# Changing a nanobody against bis(5'-nucleosyl)-tetraphosphatase

The target was bis(5'-nucleosyl)-tetraphosphatase [asymmetrical] from Pancrustacea.

Target sequence: MAGCEVVKAAGFVIFRRQPALEYLLMQASYGIHHWTPPKGHVEQGEDLLQTAYRETEEEAGLSKNDLLLTNYSETINYEVNSKPKAVTYYLAELSDGASIKLSNEHQDYKWANLEDACKLVNFPEMQKVLRNCDTFLLSKK

Starting nanobody, numbered sequentially along the chain: QVQLQESGGGLVQPGGSLRLSCAASGTLISRLGLGWYRQAPGKERELVASIHVSDITNYAESVEGRFTISRDNVKNTLYLQMNSLKPEDTAMYYCRDMFSFSWGQGTQVTVSS

Co-folded model of the target and the binder:
Amino acid sequence: MAGCEVVKAAGFVIFRRQPALEYLLMQASYGIHHWTPPKGHVEQGEDLLQTAYRETEEEAGLSKNDLLLTNYSETINYEVNSKPKAVTYYLAELSDGASIKLSNEHQDYKWANLEDACKLVNFPEMQKVLRNCDTFLLSKK
Amino acid sequence: QVQLQESGGGLVQPGGSLRLSCAASGTLISRLGLGWYRQAPGKERELVASIHVSDITNYAESVEGRFTISRDNVKNTLYLQMNSLKPEDTAMYYCRDMFSFSWGQGTQVTVSS
Repeated sequence: MAGCEVVKAAGFVIFRRQPALEYLLMQASYGIHHWTPPKGHVEQGEDLLQTAYRETEEEAGLSKNDLLLTNYSETINYEVNSKPKAVTYYLAELSDGASIKLSNEHQDYKWANLEDACKLVNFPEMQKVLRNCDTFLLSKK
Repeated sequence: QVQLQESGGGLVQPGGSLRLSCAASGTLISRLGLGWYRQAPGKERELVASIHVSDITNYAESVEGRFTISRDNVKNTLYLQMNSLKPEDTAMYYCRDMFSFSWGQGTQVTVSS
């Protein structure tokens, strides 16, 4: 109960229909070049949704108008360097006419169906989030 | 600077209806994404409904089919029509500008038998 030092981050799982569901994944230009949805650390004075929008605009060039927010979100909890971390993902649809513009921190992006997205992220907690998002979207439309 | 003021809360019996209003000033609501949140005692604020600048709406599962978000661009006012109210809908309700993330002051809704 004394762990008030949780590192918090937020981002968006972004989908489109072409015509099947596809998810946006972005490849880091550093480290092992892992694939994730856009996300980043919460800054002073922000709530999680503010962080998700800010990081998505910085990393993918998508503004608030480019994203159609759904009512789904999910938080993953894990440890990085023995410190707890919580990442909250909101689920949003890409609006018509939006295009991706990567920052220097990413070298590539892909739109991938669920199976391919899960292979790319190669991280069980994120794979579960993607599957849950997919289940949610199929039950609503 | 966007300023938001909620009204229309009150005491209502289960199954009843209320319509919340959020009057905006300092900008035109037609240019904003907007949301209604609620906060029950001891809980965090949760988003219950949102309206995108394109007028596409979204609802929390717990209120879908019972609540309707809308706006009147002439009156510069956001609305939340709440039907089939349940005791679990009891909360302080806030409107929020989803672009600047500004909050209104809130209006209390109490649903009790």

All structures and binding effects described here were computed rather than measured.

## Round 1: F101->Y

With F101->Y, predicted affinity fell far below that of the starting design, which remained the baseline. In the binder's CDR3, F101 had rested against the target's helical residues Q50, Y53 and K64, whereas the tyrosine variant could not be placed reliably. Tyrosine adds only a hydroxyl, so the site may have lacked room or a hydrogen-bond partner at the ring's tip.

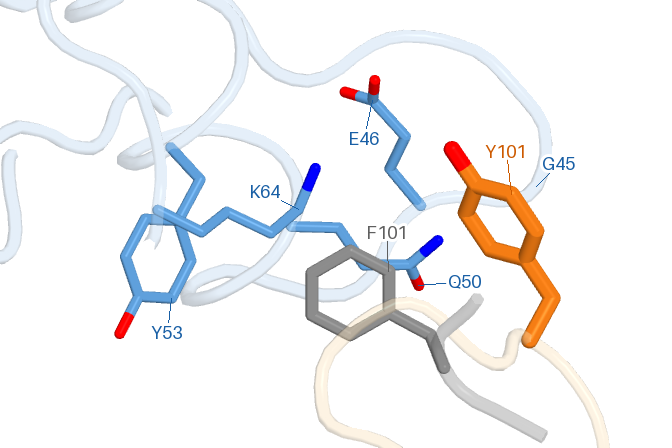
F101->Y overlaid on the earlier pose, with the old side chain gray, the new one orange and target residues, including Q50, Y53 and K64, blue. The close-ups each come from a single predicted structure, whose polar contacts are dashed; only those that persist from model to model count as bonds in the text.

## Round 2: L32->S/Y59->T

Computationally, the binder carrying L32->S/Y59->T bound more favorably than the baseline, and both changes were kept. Position 32 in CDR1 made no lasting target contact in either form. In CDR2, the backbone of Y59 had hydrogen-bonded to target N71, while T59 only grazed target N71 and K140.

The surrounding contacts rearranged. Binder L47 gained packing and a backbone hydrogen bond with target N71, binder N58 exchanged its bond to the N71 backbone for another to that residue, and binder F99 lost its packing against target K64 and N65. The rearrangement may have helped, but neither change could be credited alone.

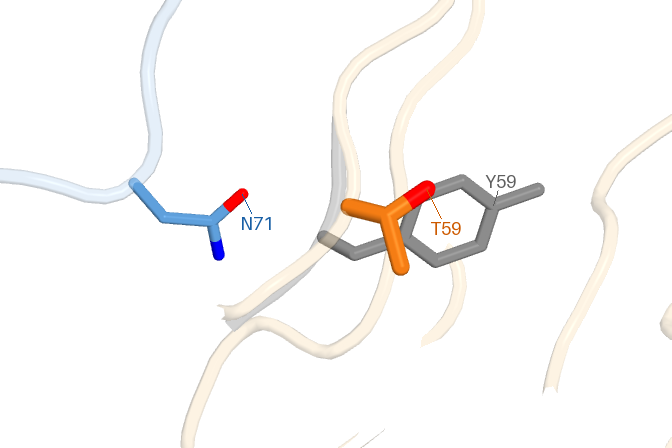
Y59->T beside target N71.

## Round 3: S50->A/S54->D

The S50->A/S54->D changes sharply reduced predicted affinity and were discarded. These CDR2 serines had lightly touched target L69 and L68, respectively, and the variant had no dependable binding orientation. Losing a hydroxyl at 50 or placing a charge near leucine at 54 might have been costly, but such faint contacts did not settle the cause.

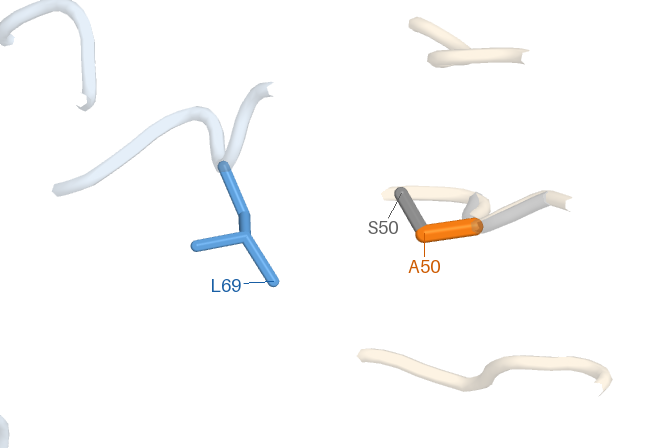
S50->A overlaid on the earlier pose, near target L69.

## Round 4: V53->L/I56->E

Compared with the baseline, the binder carrying V53->L/I56->E showed a large loss of predicted affinity, and the pair was dropped. Both CDR2 positions kept their target partners, N65 for residue 53 and L68 for residue 56. At target N71, binder N58 lost its hydrogen bond, while binder T59 gained a backbone bond and A60 gained packing. A charged glutamate was plausibly a poor neighbor for hydrophobic L68, although the larger leucine at 53 could also have contributed.

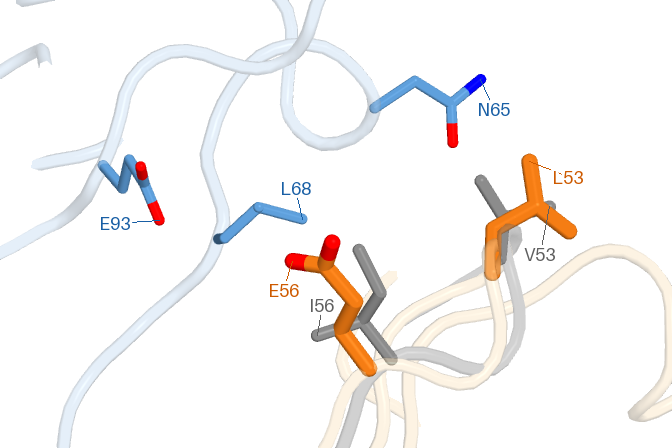
V53->L/I56->E with target N65, L68 and E93.

## Round 5: N58->M

With N58->M, predicted affinity improved, and the variant became the baseline. In CDR2, N58 had packed against target T70 and hydrogen-bonded to N71; methionine lay along target L69, T70 and N71. Binder L47 lost its contacts with N71, but the backbone bond from binder position 59 returned, as did the packing of binder F99 against target K64 and N65. A long, flexible, nonpolar side chain apparently covered this stretch well enough to outweigh the lost interactions.

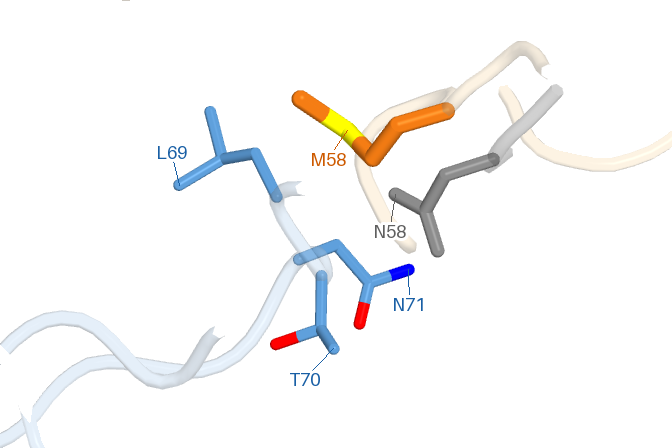
N58->M alongside target L69, T70 and N71.

## Round 6: F99->T

Computationally, the binder carrying F99->T bound comparably to the baseline, and the change was not adopted. The CDR3 phenylalanine had leaned on target K64 and N65, whereas the smaller threonine scarcely reached K64. That packing therefore seemed to contribute little, a reminder that a contact need not supply much binding energy.

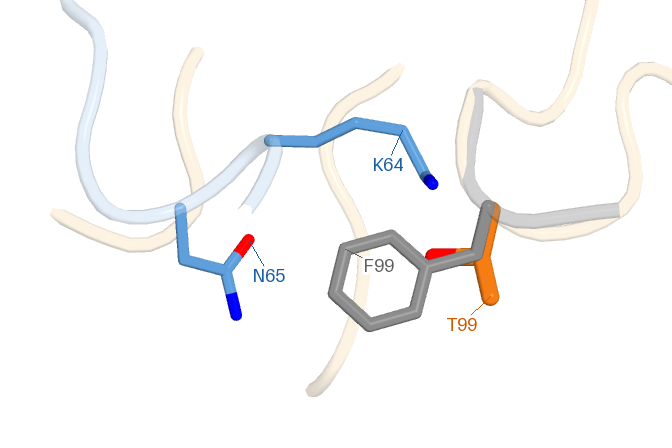
F99->T near target K64 and N65.

## Round 7: H52->S/M98->F

The H52->S/M98->F changes reduced predicted affinity and were not kept. H52 in CDR2 had hydrogen-bonded to the target backbone at N65 and L67 and packed against N65 and L68. Serine preserved only the L68 contact. In CDR3, M98 had brushed target L49, Y53 and K64, while F98 settled against L49 and L69.

The binder also shifted. Its L47 met target L69 and N71, and its S50 bonded to the L69 backbone, while its M58, T59 and F99 lost contacts with L69, N71 and K64, respectively. Serine was probably too short to replace histidine's hydrogen bonds, but the effects of the two changes were not separable.

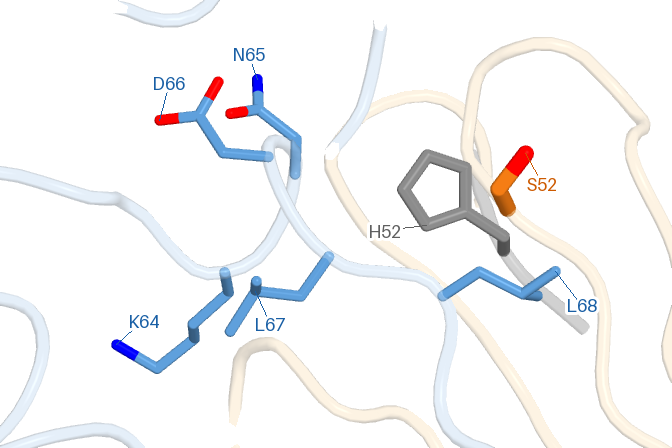
H52->S beside the target segment from K64 to L68.

## Round 8: M58->L

In comparison to the baseline, the binder carrying M58->L showed a loss of predicted affinity, so methionine stayed. Leucine touched the same target residues, L69, T70 and N71, but binder F99 no longer packed against target K64 and N65. Since round 6 had suggested that this packing was dispensable, a likelier explanation was that branched leucine fitted the surface less closely than methionine.

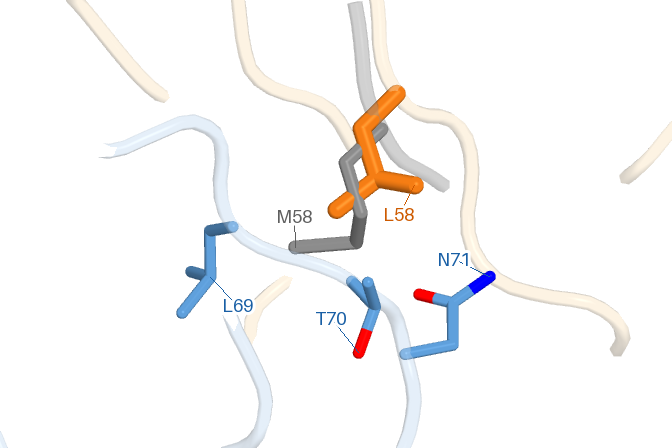
M58->L with target L69, T70 and N71.

## Round 9: S50->K

With S50->K, predicted affinity diminished greatly, and the baseline stood. The CDR2 serine had only just reached target L69, and the lysine variant yielded no credible complex. A long, charged side chain may have been hard to accommodate beside that leucine. Crowding would not explain round 3, however, where small alanine had arrived with a second change.

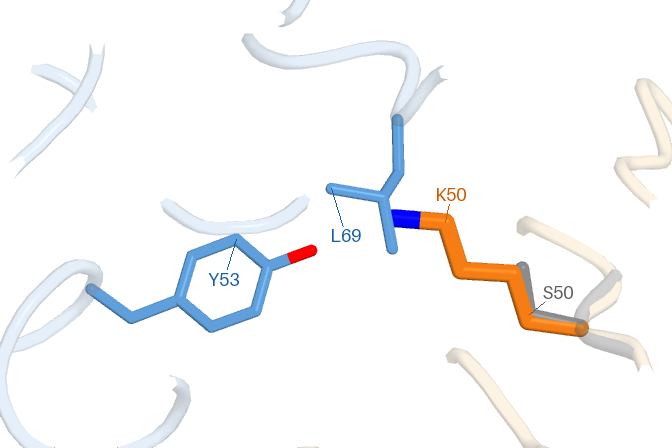
S50->K overlaid on the earlier pose, near target Y53 and L69.

## Round 10: H52->R/S54->G

Computationally, the binder carrying H52->R/S54->G bound far less favorably than the baseline and was set aside. H52 had bonded to the target backbone at N65 and L67, with S54 skimming target L68, but the variant's placement was too uncertain to assign contacts. Arginine may have failed to reproduce histidine's geometry, and glycine may have loosened CDR2. As in round 7, the result suggested a role for H52 without isolating it.

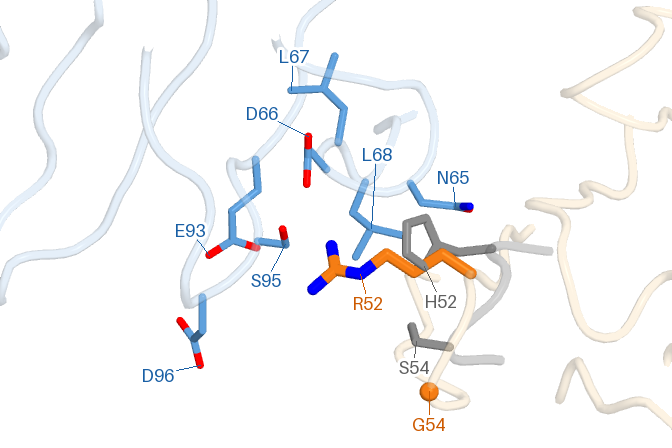
H52->R/S54->G with nearby target residues, including N65, D66, L67 and L68.

## Round 11: F99->D/F101->W

The F99->D/F101->W changes enhanced predicted affinity, and both entered the baseline. In CDR3, D99 gave up phenylalanine's packing against target K64 and N65, keeping only a glancing contact with K64. W101 occupied the same target patch as F101, formed by Q50, Y53 and K64, and binder R96 gained a hydrogen bond to Q50.

Tryptophan's broader ring may have covered the patch more fully, without the projecting hydroxyl of the tyrosine in round 1. A contribution from aspartate's negative charge near K64 was also possible.

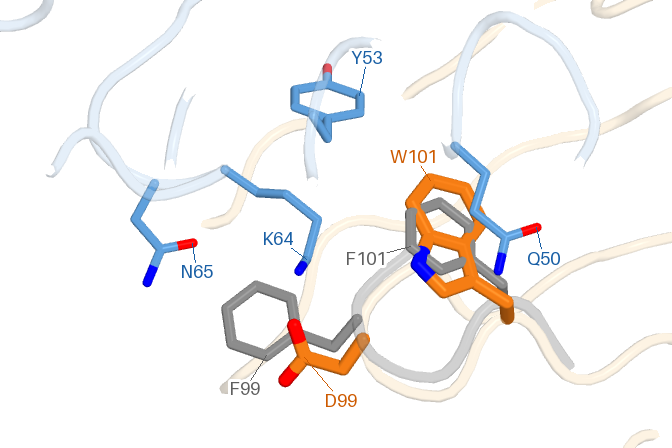
F99->D/F101->W with target Q50, Y53, K64 and N65.

## Round 12: T59->V/D99->A

Compared with the baseline, the binder carrying T59->V/D99->A showed essentially unchanged predicted affinity, and neither change was taken forward. V59 kept the hydrogen bond to target N71, which came from the binder's backbone and needed no threonine hydroxyl. A99, like aspartate, hardly touched target K64, suggesting that the negative charge had mattered little.

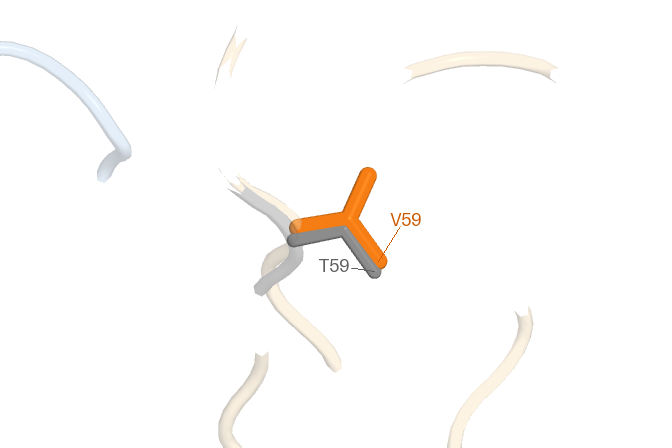
T59->V, with no target residue close enough to be drawn.

## Round 13: T59->L/D99->Y

With T59->L/D99->Y, predicted affinity was retained at about the same level, and the baseline was left alone. Leucine also preserved the backbone bond to target N71, and even bulky tyrosine made only marginal contact with target K64. Both binder positions appeared to tolerate quite different side chains.

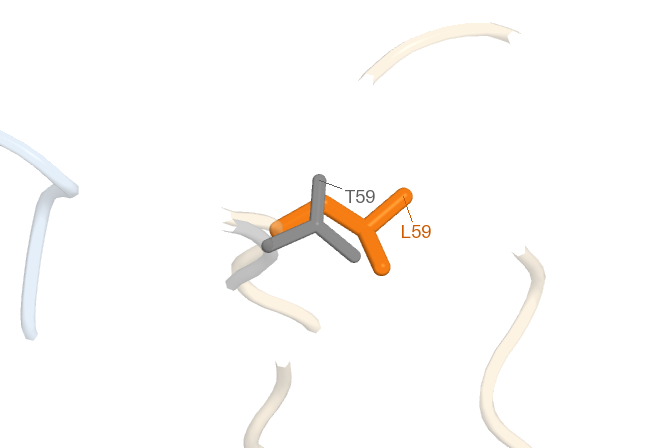
T59->L, with no target residue within drawing range.

## Round 14: D99->V/W101->F

Computationally, the binder carrying D99->V/W101->F bound less favorably than the baseline, which kept D99 and W101. Valine packed against target K64 more than aspartate had, and F101 still met target Q50, Y53 and K64. Given the tolerance of position 99 in earlier rounds, the smaller ring at 101 was the likelier cause, although it was not tested alone.

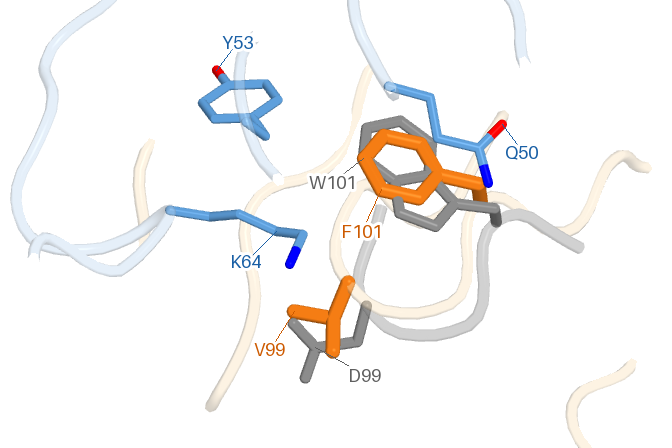
D99->V/W101->F beside target Q50, Y53 and K64.

## Round 15: M58->N/W101->G

The M58->N/W101->G changes severely reduced predicted affinity and were rejected. M58 had covered target L69, T70 and N71, and W101 had covered target Q50, Y53 and K64; no trustworthy arrangement emerged for the variant. Asparagine at 58 had supported a defined complex earlier, so removing the ring at 101 probably added to the cost of reversing round 5.

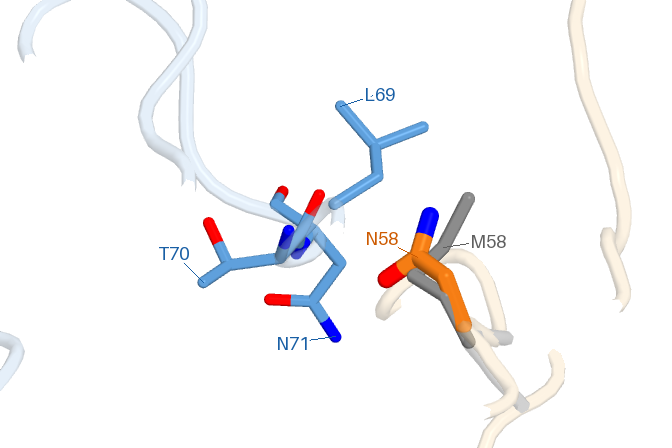
M58->N overlaid on the earlier pose, with target L69, T70 and N71.

## The final design: L32->S/N58->M/Y59->T/F99->D/F101->W

The best design came from round 11. It had a confidently modelled interface and was predicted to bind far better than the starting nanobody.

Final sequence: QVQLQESGGGLVQPGGSLRLSCAASGTLISRSGLGWYRQAPGKERELVASIHVSDITMTAESVEGRFTISRDNVKNTLYLQMNSLKPEDTAMYYCRDMDSWSWGQGTQVTVSS

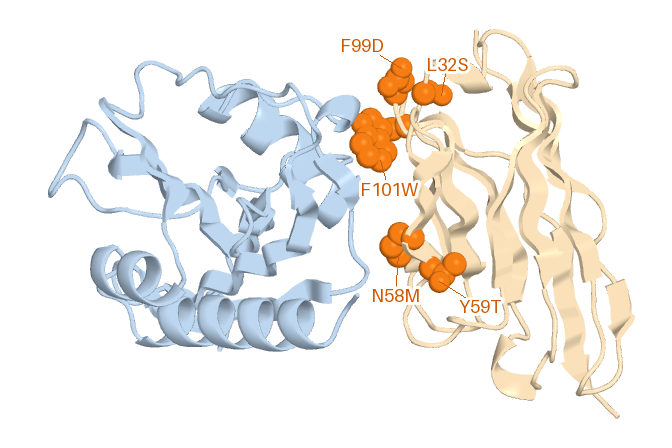
The final complex, with the target pale blue, the binder pale orange and side chains that differ from the start as orange spheres.

## What this target wants from a binder

In CDR3, the predictions favored a broad aromatic side chain at 101, with tryptophan in the best designs, against target Q50, Y53 and K64. In CDR2, they favored flexible methionine at 58 over asparagine or leucine along target L69 to N71. Paired changes gave less direct support for keeping binder H52, which bonded to the target backbone at N65 and L67, and nonpolar V53 and I56, which met target N65 and L68.

Binder R96 formed a salt bridge with target D47 and a hydrogen bond with Q50, and binder framework residue E64 paired with target K140. Neither binder residue was varied, so their value remained untested. Positions 59 and 99 were permissive, the first apparently because it bonded through its backbone.

The predictions disfavored tyrosine at binder position 101 and lysine at 50. They also argued for caution with alanine at 50, serine or arginine at 52, leucine at 53, aspartate or glycine at 54, glutamate at 56, phenylalanine at 98 and glycine at 101, each tried only alongside another change.